Designing a nanobody against an Mrr-like N-terminal domain

A phenylalanine sits in a loop just past the end of a helix, its broad aromatic ring neighboring both oily and polar side chains. It belongs to our target, the restriction system protein Mrr-like N-terminal domain-containing protein from an Actinomycetes bacterium.

The target sequence, which may be one domain of the protein, is: MATSSSDSNLPSFNVLQEALLLMFKTFPGQSFTNLEIEKFVVQELGISDDAQKIPREKSRTELQYRLAWARTKAKGAGLIVRDGTKSWKSSP

The starting binder is a nanobody of 119 residues: QVQLVESGGGLVQAGGSLRLSCAASGYISSIRMMGWYRQAPGKERELVAGIFIKAGLIYYADSVKGRFTISRDNAKNTVYLQMNSLKPEDTAVYYCAAAIWGVGLEYYWGQGTQVTVSS

Co-folded model of the target and the binder:
């Protein structure tokens, strides 16, 4: 899949993952929605309005795509688990 | 090293108010989150409120929403928990917590301050 030429304005997957894990490590056992994770990461990393609007596919932005990948990687590493359809919590 | 010093606990009648303070010192530039946890006898420590320093995102437990307010004084690196409409079930040791960027993400805790709400 081709990546937008402006995706250099977004943090790397590793940086995004570290930021999203901050929520889960700070509040063990607490559940966060995909939206709550996105809002946190945007504000924590200072992601610009323009970077937030970079499209990826249909109804998804590049940031949302990368955050979905970051959550999948964190789940695969045993760091988070699903807590409902669009929510996540730290692994026990 | 980060040091957290809590103050403001005590005994109060139901319906009353208390304000907790937590001052952070030491290696404070890497603090990412500050917040308040509480632990009642025989219960697990639970999150009460938290504030993410850069994002400004504030999180409250459902049991305290509308009654408790967390705030931060950036100049003094101090967080406060204003506790209004206190109930006996709020009785607990309240701990200040900070999440800090070290080798990985590390947590630092204060010594705790007792809050007792009498009926």
């Amino acid at each position: 899949m081709a990546t937008s030429s402006s995706d250099s304005n977004l943090p790397s997957f590793n940086v995004l993952q570290e930021a999203l894990l901050l929520m889960f490590k700070t509040f063990p056992g607490q559940s966060f929605t995909n939206l709550e994770i996105e809002k946190f990461v945007v504000q924590e990393l200072g992601i610009s309005d323009d970077a937030q609007k970079i499209p990826r596919e249909k109804s998804r932005t590049e940031l949302q795509y990368r955050l979905a990948w970051a959550r999948t990687k964190a789940k695969g590493a045993g760091l988070i688990v699903r807590d409902g359809t669009k929510s996540w919590k730290s692994s026990p | 090293q980060v040091q957290l010093v809590e103050s403001g606990g005590g005994l109060v009648q139901a319906g009353g108010s208390l304000r907790l303070s937590c001052a952070a010192s030491g290696y404070i530039s890497s603090i990412r989150m500050m917040g308040w946890y509480r632990q009642a006898p025989g219960k697990e420590r639970e999150l009460v409120a938290g504030i993410f320093i850069k994002a400004g995102l504030i999180y409250y437990a459902d049991s305290v929403k509308g009654r408790f307010t967390i705030s931060r004084d950036n100049a003094k690196n101090t967080v406060y928990l204003q506790m209004n409409s206190l109930k006996p079930e709020d009785t607990a040791v309240y701990y200040c917590a900070a999440a800090i960027w070290g080798v990985g993400l590390e947590y630092y805790w204060g010594q705790g301050t007792q809050v007792t709400v009498s009926s």

Numbering runs sequentially along each chain and follows no antibody scheme. The phenylalanine is the target's Phe27. Gln30 and Phe32 share its loop, with Leu22, Met23, Lys25 and Thr26 in the helix before it and Glu36, Lys39, Phe40, Gln43 and Glu44 in the helix after. Every structure and binding effect described here is computed, and nothing has been measured. Each mutant is made from the best binder so far, called the parent.

We begin with G50W/W101L, in the binding loops CDR2 and CDR3. The starting design has no reliable placement on the target, so neither old residue has contacts we can name. The mutant is predicted to bind more weakly. It cannot be placed either, and the effect of adding a large ring in one loop cannot be separated from that of removing one in the other.

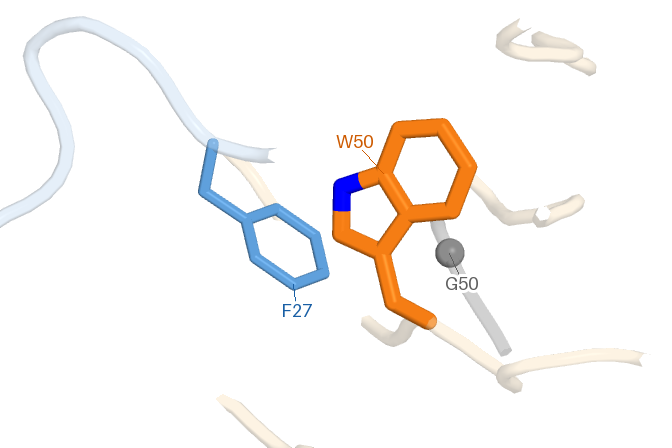
G50W near target Phe27, with the old side chain gray, the new one orange and the target's residues blue. In every panel, a dashed line is a polar contact in that particular model; some don't hold up in repeat predictions, and the text doesn't count them.

R32D reverses a charge in CDR1, where the arginine has no established partner. The calculation disfavors it. Repulsion from the target's glutamates is conceivable, but there is no dependable pose to support the idea.

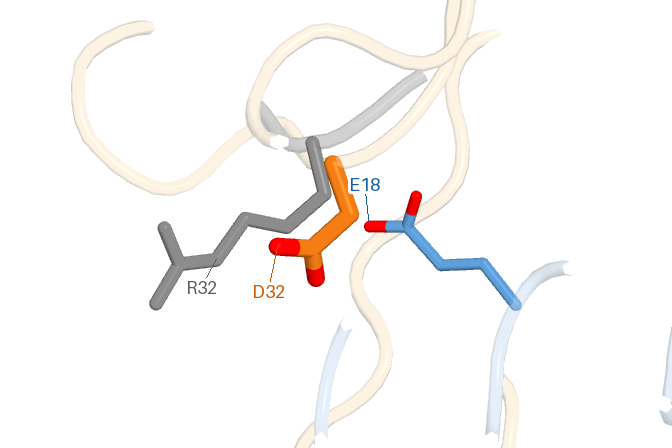
R32D near target Glu18, with the two binders superposed.

F52S replaces a CDR2 ring of unknown contacts with a small hydroxyl side chain. The modelled interaction is essentially unchanged, and the parent stays. Since neither design settles on the target, this says little about what the ring could do in a formed interface.

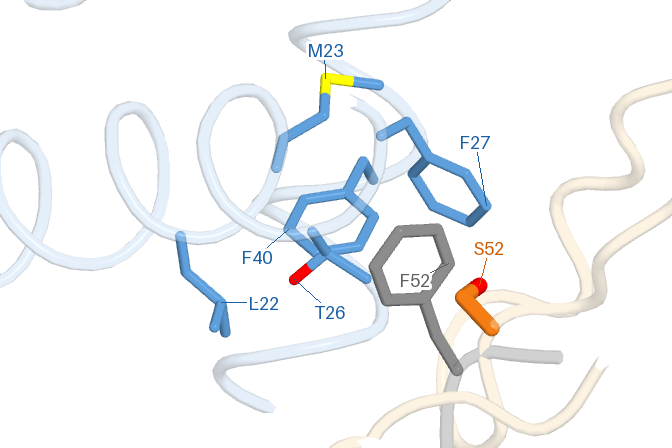
F52S with target Leu22, Met23, Thr26, Phe27 and Phe40.

M33L exchanges a flexible CDR1 methionine, also unplaced, for branched leucine. The modelled interaction gets weaker. Both residues are hydrophobic, so shape may matter, though no trustworthy contacts explain the loss.

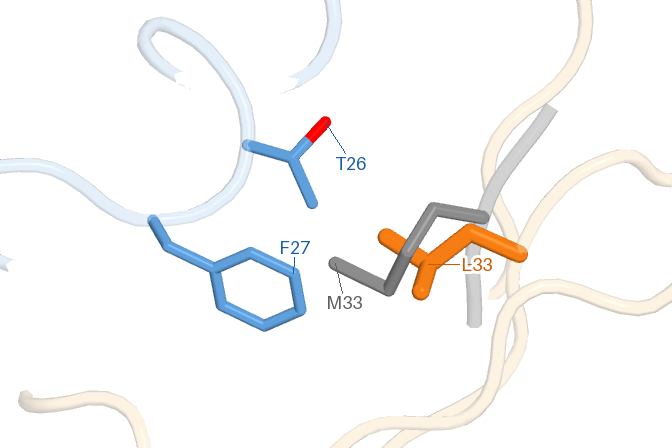
M33L beside target Thr26 and Phe27.

K54N/Y107Q puts neutral amides in place of a CDR2 lysine and a CDR3 tyrosine, neither with a known partner. The pair is predicted to diminish binding. The pose remains uncertain, and either the lost charge or the lost ring could be responsible.

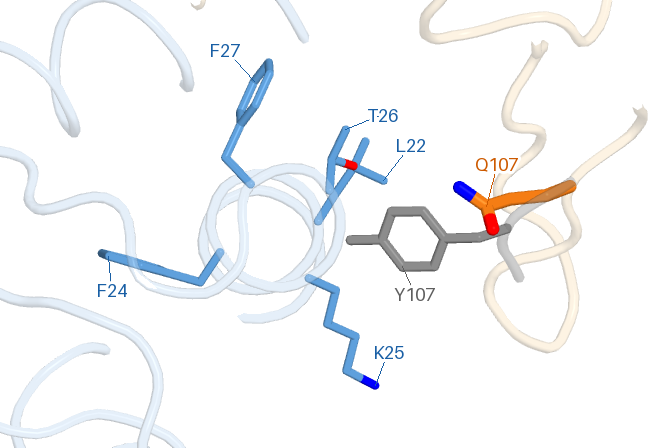
Y107Q with target Leu22, Phe24, Lys25, Thr26 and Phe27.

F52Y/L57A adds a hydroxyl to one CDR2 side chain and trims another, still on a parent without defined contacts. This mutant is disfavored by the calculation. CDR2 becomes less hydrophobic, which is a possible cause, but again no credible complex emerges.

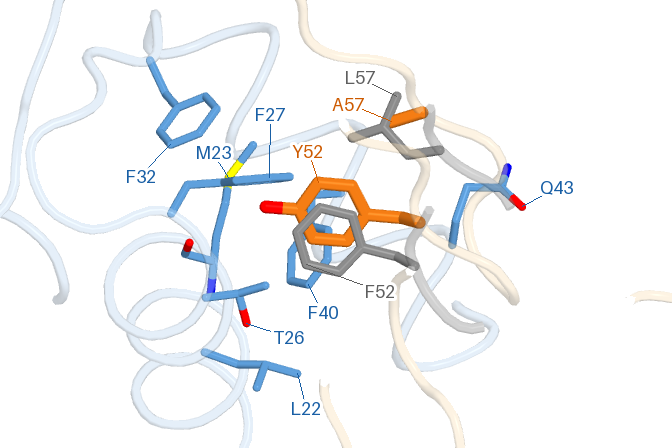
F52Y/L57A among target residues including Phe27, Phe32, Phe40 and Gln43.

W101Y/G104S changes two unplaced CDR3 residues, making an aromatic group smaller and giving a glycine a side chain. The modelled interface improves, and the mutant becomes the parent. There is now a pose to read. Binder Tyr101 lies against the target's Glu18, Ala19 and Leu22 and hydrogen bonds to its Glu44, while binder Ser104 only grazes Glu18. Tyrosine's combination of ring and hydroxyl plausibly suits this mixed surface, although serine could also help by restraining the loop.

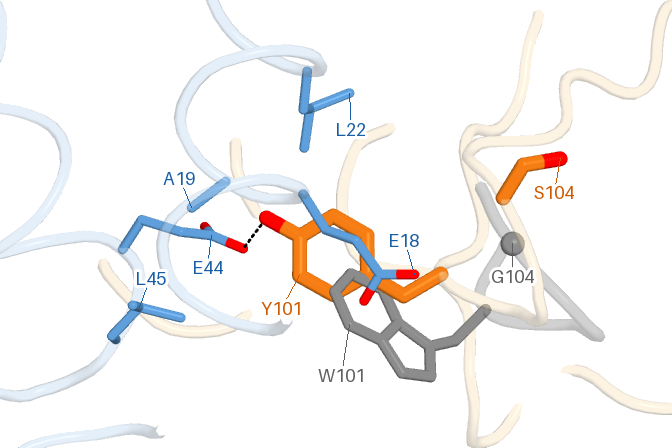
W101Y/G104S with target Glu18, Ala19, Leu22, Glu44 and Leu45, the binders superposed.

A55Y/Y59N alters CDR2, where Ala55 rests against target Gln43, and Tyr59 meets target Phe27 and Gln30, hydrogen bonding to the latter. The mutant is predicted to bind far more weakly and is discarded. Its placement becomes uncertain. Tyrosine may be too bulky at position 55, or asparagine too polar to cover the target's ring from position 59.

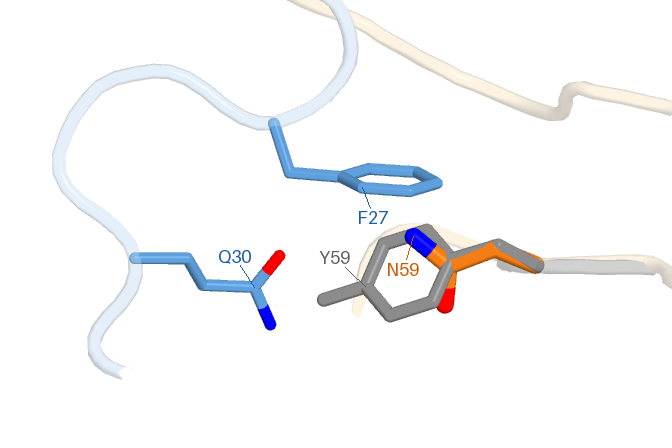
Y59N beside target Phe27 and Gln30, with the binders superposed.

Y101W/V103G restores the CDR3 tryptophan and removes a nearby side chain. In the parent, Tyr101 holds its hydrogen bond to target Glu44, and Val103 just brushes target Glu18. The modelled interface deteriorates. No reliable pose survives, perhaps because the tyrosine hydroxyl is gone or because glycine loosens the loop.

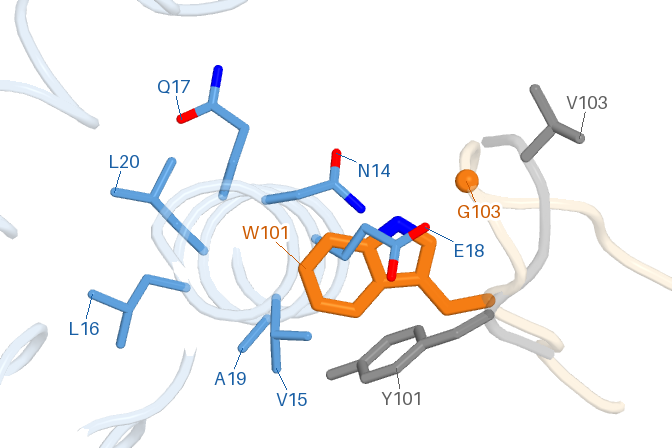
Y101W/V103G along target Asn14 to Leu20, with the binders superposed.

F52Y/L57Y introduces two tyrosines into CDR2. Binder Phe52 has been nestled among target Leu22, Thr26, Phe27 and Phe40, and binder Leu57 against target Phe40 and Gln43. Binding is predicted to weaken, so the parent stands. The new contacts cannot be assigned. Both mutants containing F52Y have fared poorly, consistent with a cost for burying a hydroxyl, but both also alter position 57.

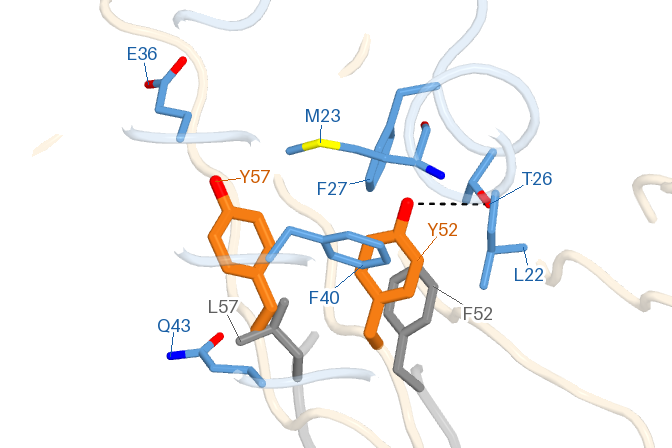
F52Y/L57Y with target residues including Leu22, Phe27, Phe40 and Gln43.

K54R/L57I makes two conservative CDR2 substitutions. Binder Lys54 scarcely reaches target Glu44 and Leu45, while Leu57 leans on target Phe40 and Gln43. The modelled interaction gets much stronger, and both mutations are carried forward. Arg54 lies along target Gln43 and Glu44 and hydrogen bonds to the Glu44 backbone. Ile57 meets target Glu36, Lys39 and Phe40.

The whole binder also shifts. Its Met33 gains target Phe27, and its Phe52 trades target Leu22 for Met23 and Phe32. Binder Leu47 leaves target Thr26, and binder Leu105 leaves target Leu22. Arginine's longer reach and isoleucine's branching near the backbone may together seat CDR2 better on the aromatic patch, but neither can be credited alone.

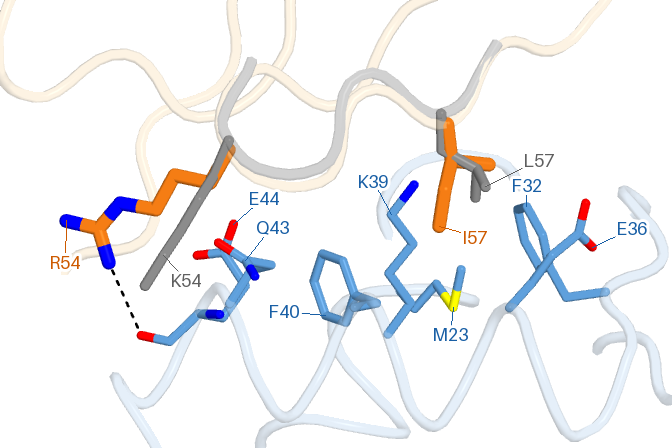
K54R/L57I with target residues including Glu36, Lys39, Phe40, Gln43 and Glu44, the binders superposed.

G50R places a long, charged side chain at the start of CDR2, where glycine makes only glancing contact with target Phe27. The calculation strongly disfavors it. The binder no longer has a definite position, suggesting that there is little room here or that a charge is costly beside the ring. Crowding would also fit the earlier mutant containing G50W.

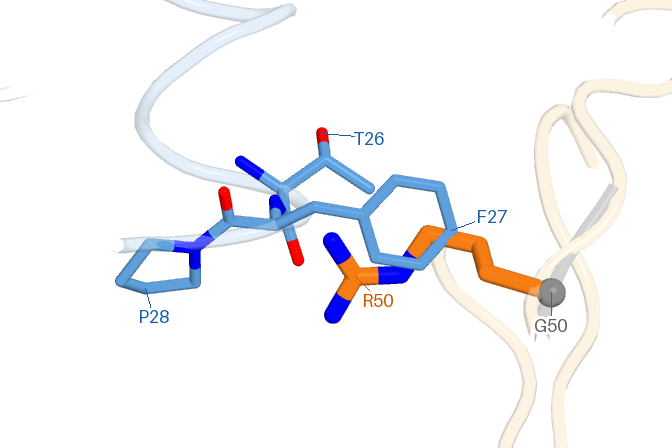
G50R near target Thr26, Phe27 and Pro28, with the binders superposed.

Y59V shrinks a CDR2 tyrosine that, in the present pose, rests only on target Gln30. The mutant is predicted to bind much more tightly and becomes the parent. Val59 keeps Gln30 and adds target Phe27 and Phe32, and binder Ile57 now reaches Phe32 as well. This gain belongs to a single mutation. A compact hydrophobic group probably fits closer to the two rings than tyrosine can. Asparagine is also small but is polar, which may be why it offers no such benefit in the earlier double mutant.

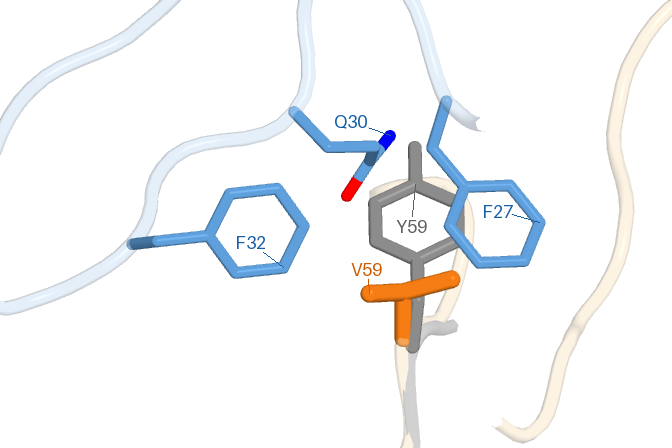
Y59V with target Phe27, Gln30 and Phe32.

F52M/Y101W replaces two aromatic residues. Binder Phe52 contacts target Met23, Thr26, Phe27, Phe32 and Phe40. Binder Tyr101 now lies against target Leu22, Phe40 and Glu44, with its hydrogen bond going to Thr26. The modelled interaction gets weaker, and the parent is retained. Met52 loses Thr26 but keeps the other partners, Trp101 preserves the tyrosine's contacts and adds packing against Thr26, and binder Ala55 gains target Phe40. These small differences do not clearly explain the result. A rigid ring may suit the phenylalanine cluster better than flexible methionine, or tryptophan may fit less comfortably.

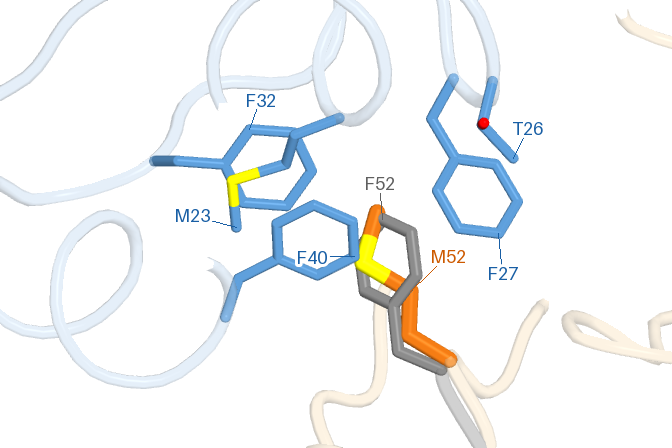
F52M among target Met23, Thr26, Phe27, Phe32 and Phe40.

R32L/Y107E changes binder Arg32, which forms a salt bridge with target Glu44, and binder Tyr107, which hydrogen bonds to the backbone of target Thr26. Predicted binding stays about level, and the mutations are not kept. Leu32 settles against target Leu22 and Phe40, while Glu107 finds no lasting partner. Binder Tyr101 leaves Leu22 and moves its hydrogen bond from Thr26 to Glu44, binder Arg54 loses its bond to the target backbone, and binder Ala55 gains Phe40. New hydrophobic contact may roughly repay the lost polar interactions.

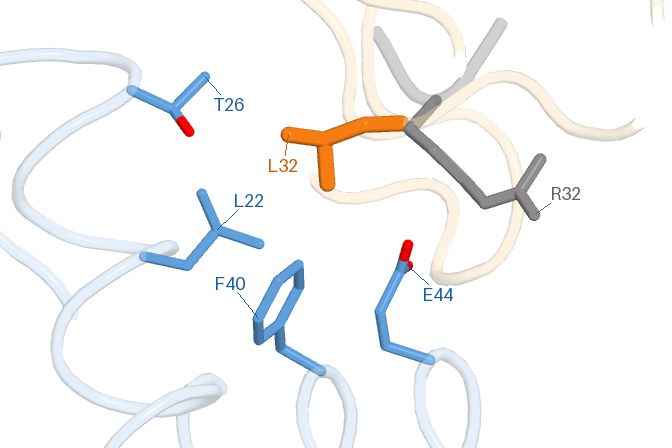
R32L with target Leu22, Thr26, Phe40 and Glu44.

L105I moves the branch point of a CDR3 side chain that lies against target Lys25. The calculation has no real preference, so leucine stays. Ile105 touches target Leu22 and Thr26 as well as Lys25, a reminder that more neighbors need not mean a stronger modelled interaction.

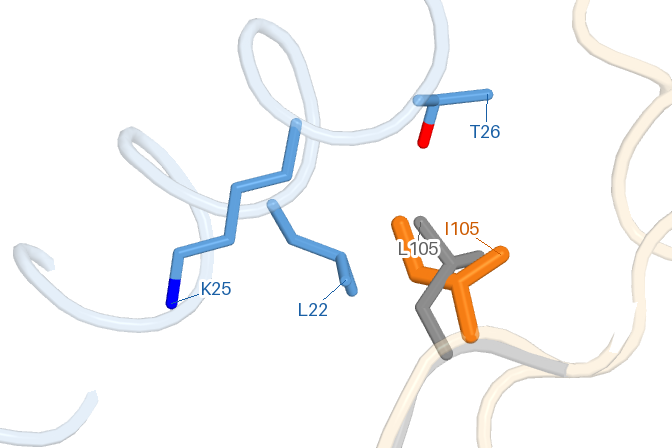
L105I beside target Leu22, Lys25 and Thr26.

R32P/I57L puts proline into CDR1 and returns leucine to CDR2. The parent's Arg32 pairs with target Glu44, and its Ile57 fits against target Phe32, Glu36, Lys39 and Phe40. The modelled interface deteriorates sharply. No dependable pose remains. Because the mutant containing R32L tolerates losing the salt bridge, that loss seems an incomplete explanation. Proline may distort CDR1, leucine may undo the close fit of CDR2, or both.

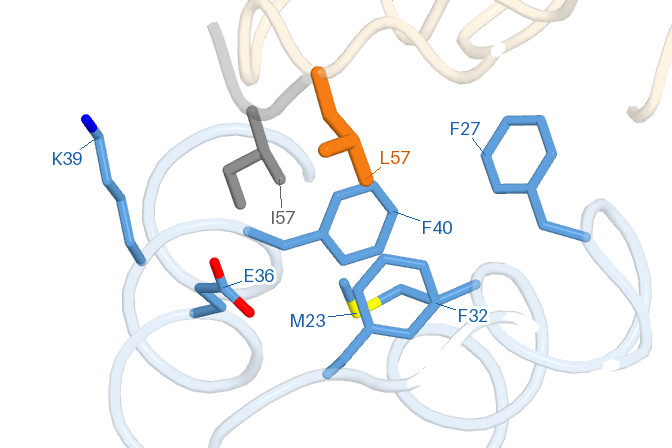
I57L with target Met23, Phe27, Phe32, Glu36, Lys39 and Phe40.

The best design overall is the parent established by Y59V. It carries K54R/L57I/Y59V/W101Y/G104S, has a confidently modelled interface, and is predicted to bind far more tightly than the starting nanobody.

Its sequence is: QVQLVESGGGLVQAGGSLRLSCAASGYISSIRMMGWYRQAPGKERELVAGIFIRAGIIVYADSVKGRFTISRDNAKNTVYLQMNSLKPEDTAVYYCAAAIYGVSLEYYWGQGTQVTVSS

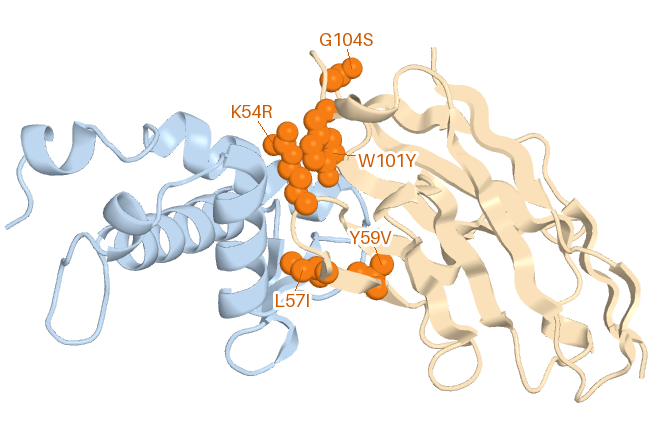
The whole final complex, with the target pale blue, the binder pale orange and the side chains that differ from the start as orange spheres.

Against this target, the predictions favor a closely fitted hydrophobic center over its Phe27, Phe32 and Phe40. The binder's CDR2 supplies most of it, with an aromatic ring at Phe52 and branched aliphatic side chains at Ile57 and Val59, supported by Met33 in CDR1 and Leu47 in the framework. The evidence is cleanest for valine at 59, while the preferences at 52 and 57 rest on paired mutations. Small residues appear to suit binder positions 50 and 55, and Ala55 lies close enough to hydrogen bond to target Lys39 through its backbone.

Around that center, the favored design uses side chains that both pack and hydrogen bond: Arg54 along target Gln43 and Glu44, and Tyr101 between target Leu22, Thr26, Phe40 and Glu44. The polar contacts of binder Arg32 and Tyr107 appear exchangeable for other contacts, and position 105 accepts leucine or isoleucine. The predictions argue against arginine at binder position 50 and, in the starting background, aspartate at 32 or leucine at 33. With less certainty, because they come from double mutants, they also discourage proline at 32, tyrosine or methionine at 52, a bulky ring at 50 or 55, asparagine at 59, and a return to leucine at 57 or tryptophan at 101.